Target, a DUF4031 domain-containing protein: MTVYVDSLMSRGWKMRGHSVKNCHMFTDGDISELHDMAEAIGMKRSWFQNKRVPHYDLREVRRNDAIKLGAVSVTNREAVLIWRKMK

Starting nanobody, numbered sequentially along the chain: EVQLAESGGGLVEPGGSLRLSCAASGRTFDIDGMGWGRQAPGKQRELVATISRRGITRYVDSVKGRFTISRDNAKNTVYLQMNSLKPEDTAVYYCNANPENGNDQDDISWGQGTQVTVSS

All structures and effects described here were computed, by comparing predicted interfaces, and none was measured.

Asn101→Phe, in the binder's CDR3, was predicted to impair binding. The asparagine had only grazed the target's Lys44, and with phenylalanine the binder could not be placed reliably. So light a contact did not explain the result, though a large hydrophobic ring may have suited this polar spot poorly.

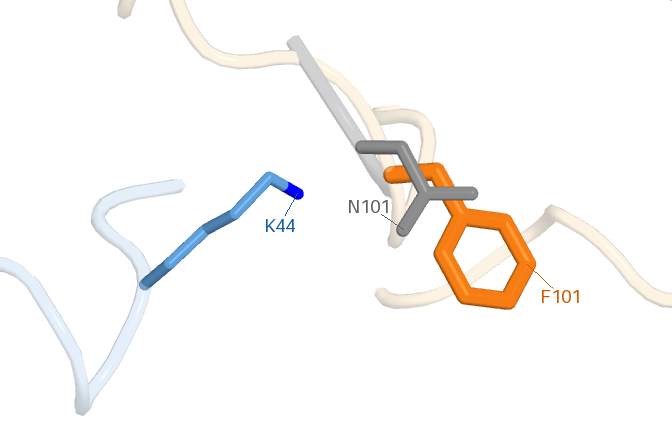
Asn101→Phe beside target Lys44, with the old side chain gray, the new one orange and the target blue, as in all close-ups. Here and below, any dashes link polar atoms that lie close in one sampled model; some don't hold up in repeat predictions, and the text doesn't count them.

Gln105→Glu, also in CDR3, was computed to be unfavorable. The glutamine had rested against target Met43, Trp47, Leu58, Arg59 and Arg62, and hydrogen-bonded to the backbone of Asp57 and Arg59. The variant's pose was uncertain. Glutamate has nearly the same shape but cannot donate a hydrogen bond, which may have mattered in this parent.

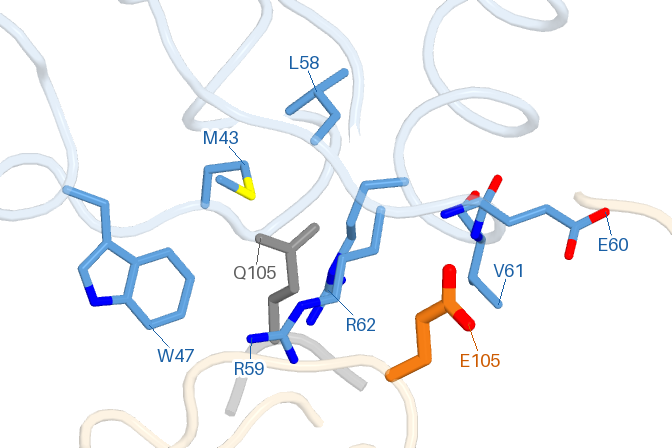
Gln105→Glu, laid onto the parent's pose, with target Met43, Trp47, Leu58, Arg59 and Arg62.

Gln105→Leu was expected to reduce affinity, and it too left the binding geometry unresolved. Leucine might have suited the target's Met43 and Trp47, but its branched side chain has no polar tip to replace the glutamine's hydrogen bonds.

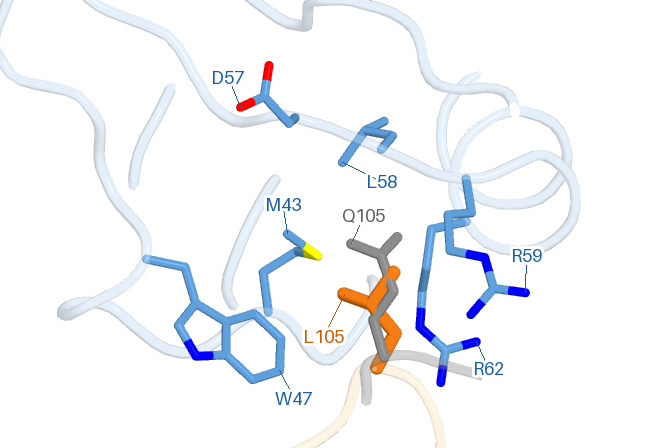
Gln105→Leu among target Met43, Trp47, Asp57, Leu58, Arg59 and Arg62.

Asp30→Gly/Arg58→Phe was predicted to improve binding and became the parent. Position 30, in CDR1, made no lasting contact in either form. In CDR2, the phenylalanine kept the arginine's contacts with target Ala40 and Leu69 and added Asp36 and Met37. An aromatic ring plausibly suited this largely hydrophobic patch, although neither swap was tested alone. The gain came even as binder Asp32 lost its salt bridge to target Lys44 and settled near the similarly charged Glu39, and as binder Ser52 and Asn98 lost hydrogen bonds to Glu39 and Arg62, respectively.

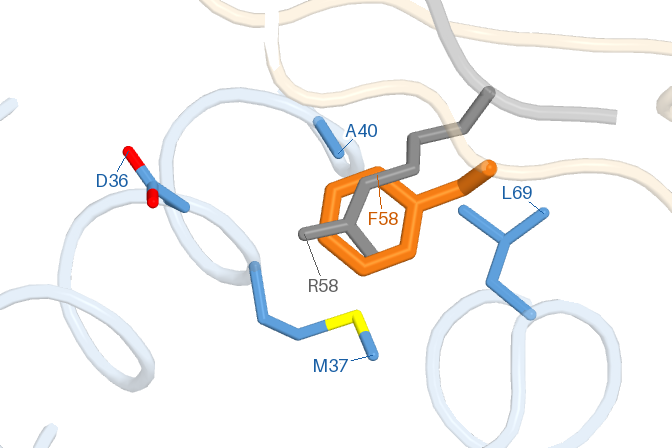
Arg58→Phe against target Asp36, Met37, Ala40 and Leu69.

Thr50→Arg/Asn98→His was expected to hurt. In CDR2, the arginine kept the threonine's contact and hydrogen bond with target Ala40 and also reached Leu69. In CDR3, the histidine stayed against target Gly42 and added a hydrogen bond to its backbone. However, binder Ser52 lost touch with target Asp36, and binder Arg54 lost its hydrogen bond to Ser32. The larger side chains may have eased CDR2 away from its site.

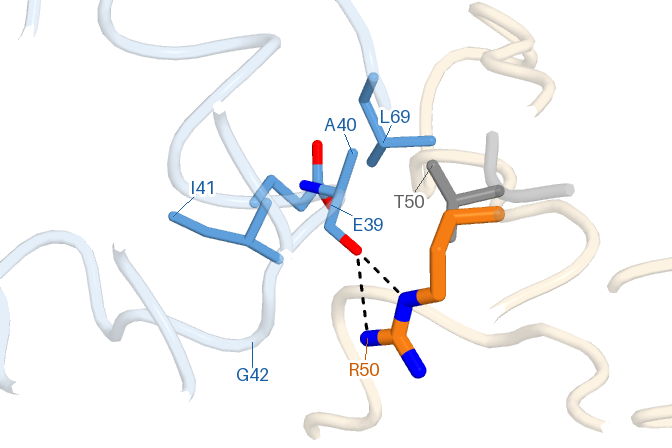
Thr50→Arg near target Glu39, Ala40, Ile41, Gly42 and Leu69.

Thr50→Lys/Phe58→Gly was computed to be unfavorable. The lysine touched target Ala40 and Ile41, but it gave up the hydrogen bond to the Ala40 backbone and brought a positive charge near Arg62. The glycine only brushed target Leu69, leaving the rest of the ring's patch uncovered. Either change could have been costly, and new contacts from binder Ser52 and Ile56 to target Glu39 did not compensate.

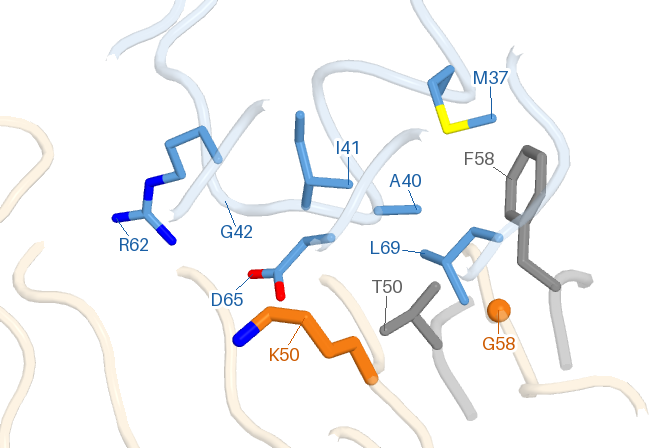
Thr50→Lys/Phe58→Gly with target Met37, Ala40, Ile41, Arg62 and Leu69.

Ile56→Lys, in CDR2, was expected to enhance affinity greatly and was carried forward. The isoleucine had lain against target Asp36. The lysine preserved that contact and formed a salt bridge with Glu33, so a long, positively charged side chain appeared to match this acidic stretch of helix much better. Binder Ser52 also gained a hydrogen bond to target Asp36, and binder Asn98 bonded to Lys44 and the Met43 backbone. Contacts from CDR3 to target Leu58 and Arg62 loosened.

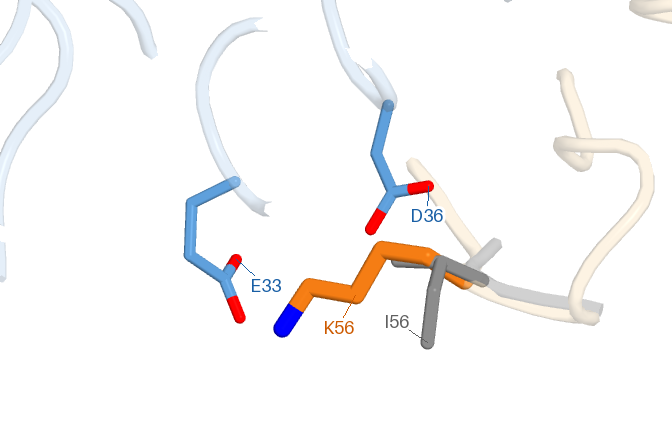
Ile56→Lys beside target Glu33 and Asp36.

Thr50→Tyr/Ser52→His was predicted to impair binding severely. In the parent, these small CDR2 residues sat close to the target helix, the threonine against Ala40 and the serine against Asp36 and Glu39. The variant yielded no dependable complex. There was probably too little room for the rings, though the effect could not be assigned to either one.

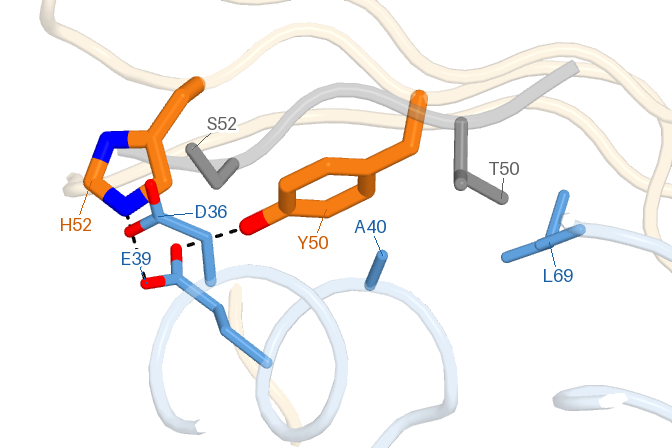
Thr50→Tyr/Ser52→His near target Asp36, Glu39, Ala40 and Leu69.

Asn98→Thr was expected to reduce affinity. The asparagine had hydrogen-bonded to target Lys44 and to the backbone of Glu39 and Met43, whereas the threonine retained only the contact with Gly42. Its shorter reach probably could not support that network, and a new bond from the backbone of binder Glu100 to Lys44 did not make up the loss.

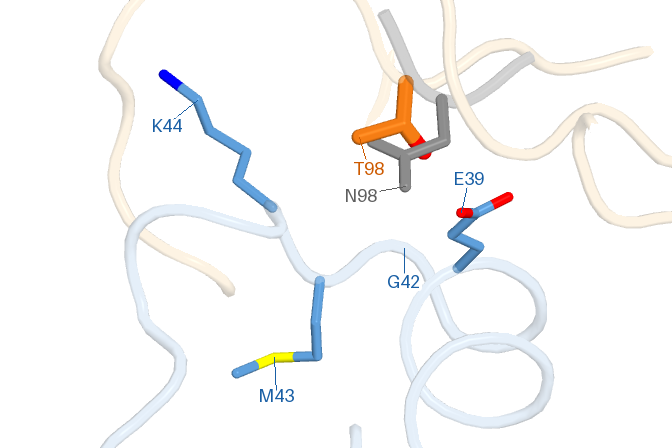
Asn98→Thr with target Glu39, Gly42, Met43 and Lys44.

Gln105→Met was computed to be roughly neutral and was not kept. The methionine still touched target Trp47 but lost the glutamine's contacts with Met43, Arg59 and Arg62 and its bond to the Asp57 backbone. The contacts did not explain why this cost so little. With Phe58 and Lys56 in place, the binder may have depended less on position 105.

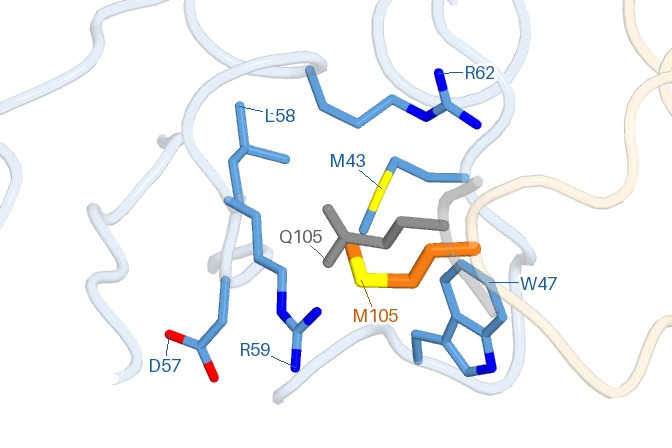
Gln105→Met among target Met43, Trp47, Asp57, Leu58, Arg59 and Arg62.

Pro99→Asn, in CDR3, was expected to hurt. The proline's backbone had hydrogen-bonded to target Lys44, while the asparagine made no persistent contact. Binder Asn98 also lost its bond to Lys44, although the backbone of binder Gly102 gained one. Proline restricts backbone motion and may have held the loop in a useful shape.

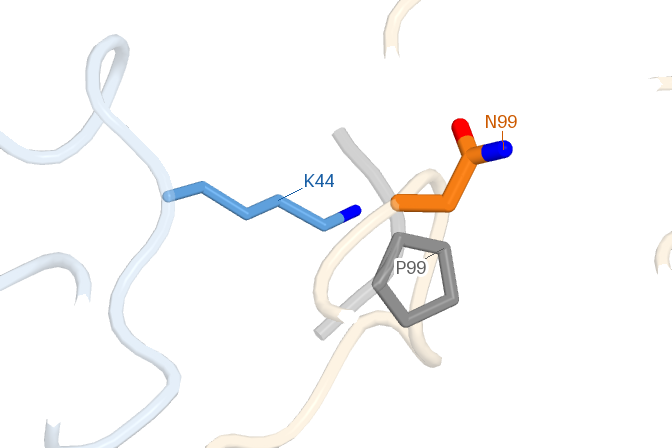
Pro99→Asn beside target Lys44.

Arg54→Ile/Asp104→Trp was computed to be strongly unfavorable. In CDR2, the arginine had formed salt bridges with target Glu33 and Asp36 and a hydrogen bond with Ser32. In CDR3, the aspartate had paired with target Arg59. With both replaced by hydrophobic residues, the binder had no well-defined position. Losing charge pairs on both loops was a likely cause, but their separate shares remained unknown.

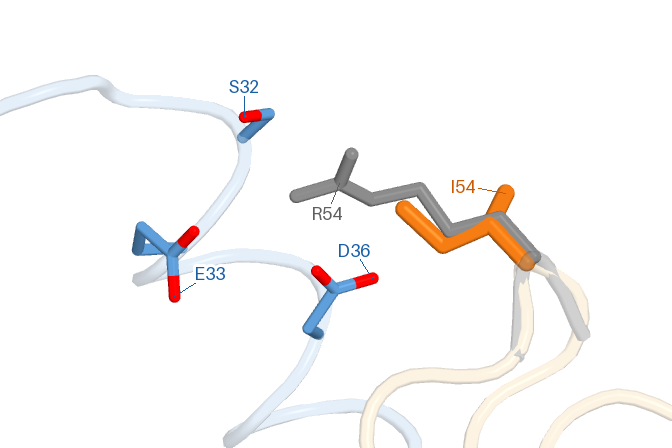
Arg54→Ile, laid onto the parent's pose, with target Ser32, Glu33 and Asp36.

Gln105→Glu, now made in the parent carrying Gly30, Lys56 and Phe58, was predicted to leave binding about the same and was not adopted. The glutamate made no consistent contact, giving up the glutamine's site beside target Met43, Trp47, Arg59 and Arg62. The same swap had been unfavorable in the starting design, which again suggested that the changes elsewhere had made this residue less critical.

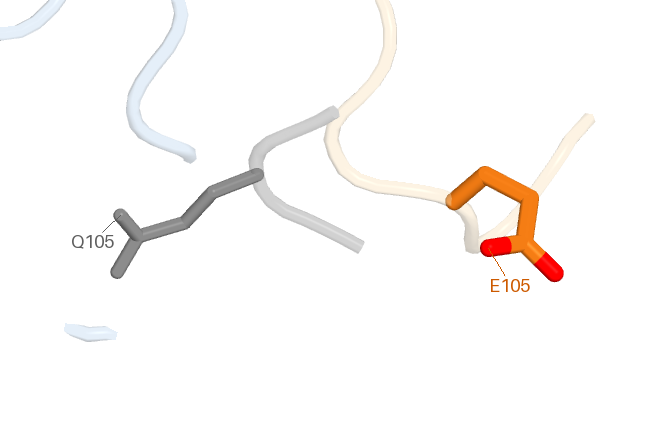
Gln105→Glu, with the parent binder laid onto the variant's pose and no target residue close enough to be drawn.

Asp107→Glu, in CDR3, was expected to have little effect on affinity, and the parent was retained. The aspartate had only skimmed target Lys44, and the glutamate found no regular partner. The swap preserved the charge at a peripheral position, so there was probably little to gain or lose.

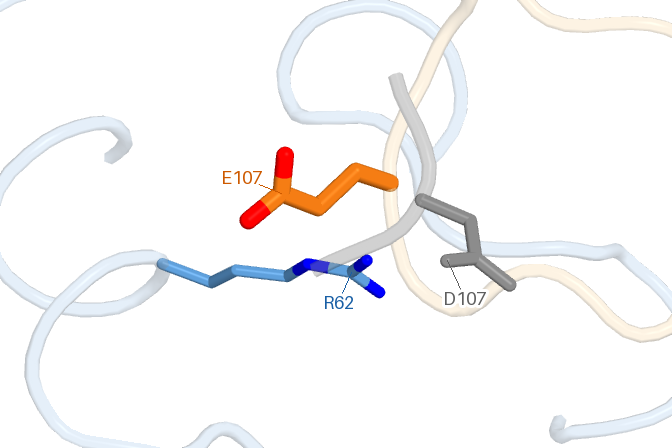
Asp107→Glu near target Arg62.

Glu100→Leu/Gln105→Ala was predicted to impair binding. The glutamate's faint contact with target Lys44 disappeared, as did the glutamine's contacts around Trp47, and neither new CDR3 residue engaged the target. Since this parent had tolerated other losses of contact at position 105, the alanine could not be assumed responsible. Removing a negative charge near Lys44 may also have contributed.

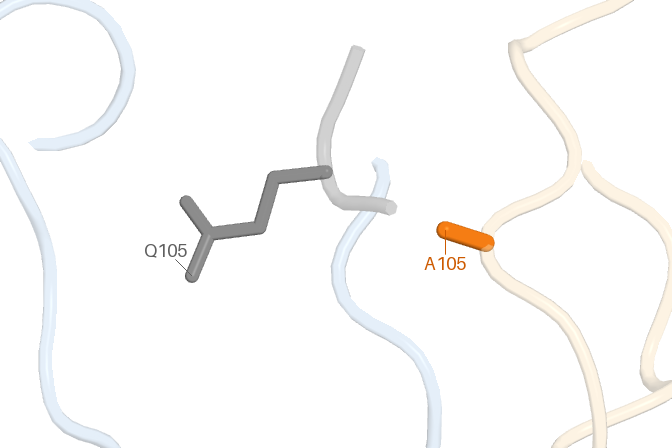
Gln105→Ala, with the parent binder laid onto the variant's pose and no target residue near enough to show.

Ile108→Thr, in CDR3, was computed to be unfavorable. The threonine turned a marginal contact with target Arg62 into a hydrogen bond, and binder Asp104 gained contact with target Met15. Meanwhile, binder Asn98 lost its bond to the target's Glu39 backbone. The contacts gave no clear explanation, but the added hydrogen bond may have been worth less than the accompanying shift in the loop.

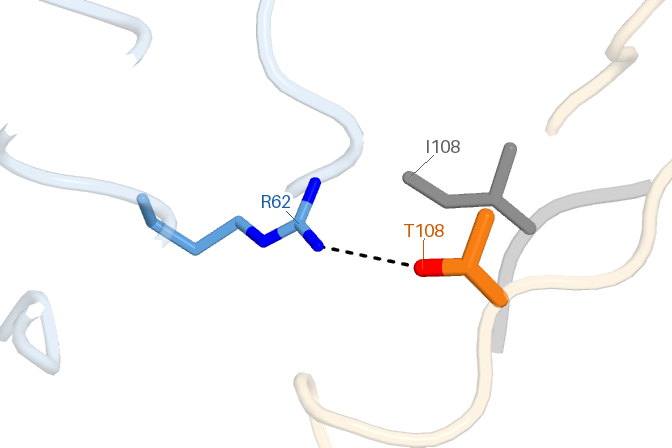
Ile108→Thr beside target Arg62.

Ser52→Thr/Lys56→Arg was expected to help and was kept. The threonine stayed against target Glu39 but gave up the serine's contact and hydrogen bond with Asp36. The arginine formed salt bridges with both Glu33 and Asp36, where the lysine had bridged only to Glu33. Its broad guanidinium group plausibly suited the neighboring carboxylates, though the swaps were not separated. New hydrogen bonds joined binder Gly33 to target Glu39, Thr50 to Ala40, and Glu100 to Lys44. Binder Arg54 lost its bond to target Ser32, and binder Asn98 its bond to the Met43 backbone.

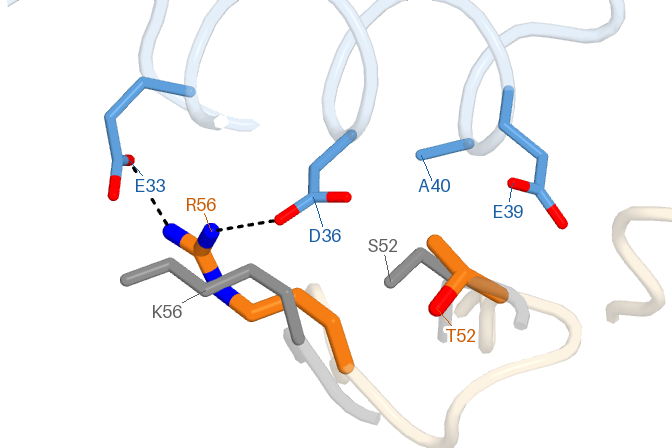
Ser52→Thr/Lys56→Arg with target Glu33, Asp36, Glu39 and Ala40.

This variant was the best overall. It differed from the start by Asp30→Gly/Ser52→Thr/Ile56→Arg/Arg58→Phe, had a confidently modelled interface, and was predicted to improve binding by a large margin.

Final sequence: EVQLAESGGGLVEPGGSLRLSCAASGRTFGIDGMGWGRQAPGKQRELVATITRRGRTFYVDSVKGRFTISRDNAKNTVYLQMNSLKPEDTAVYYCNANPENGNDQDDISWGQGTQVTVSS

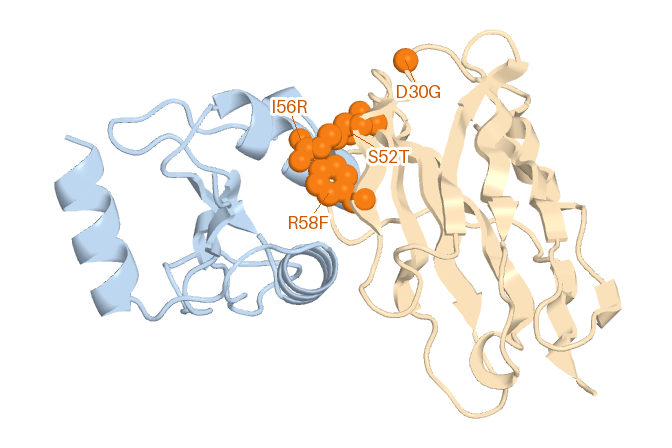
The final complex, with the target pale blue, the binder pale orange and the side chains that differ from the start as orange spheres.

Against this target, the predictions favored a CDR2 matched to the helix running from Glu33 to Ala40. Its acidic Glu33 and Asp36 were best met by long, positively charged side chains at binder positions 54 and 56, with position 56 giving the clearest gain from a single swap. The hydrophobic patch of target Met37, Ala40 and Leu69 suited phenylalanine at binder position 58, while framework Leu47 and Val60 covered target Asp65, Lys68 and Leu69. Small side chains were preferred at binder positions 50 and 52, close to target Ala40 and Glu39. Every variant with a bulky residue there fared worse, although each carried a second swap.

In CDR3, the predictions favored keeping Asn98, Pro99, Asn101 and Ile108, a backbone able to hydrogen-bond to target Lys44, and the acidic Asp104 and Asp106 facing target Arg59. Gln105 made the fullest contact around target Trp47 and was never bettered, though it appeared less essential once CDR2 had changed. The changes to avoid were crowding the target helix, stripping the ring from position 58, trading paired charges for hydrophobic residues, and adding a local hydrogen bond at the expense of neighboring contacts.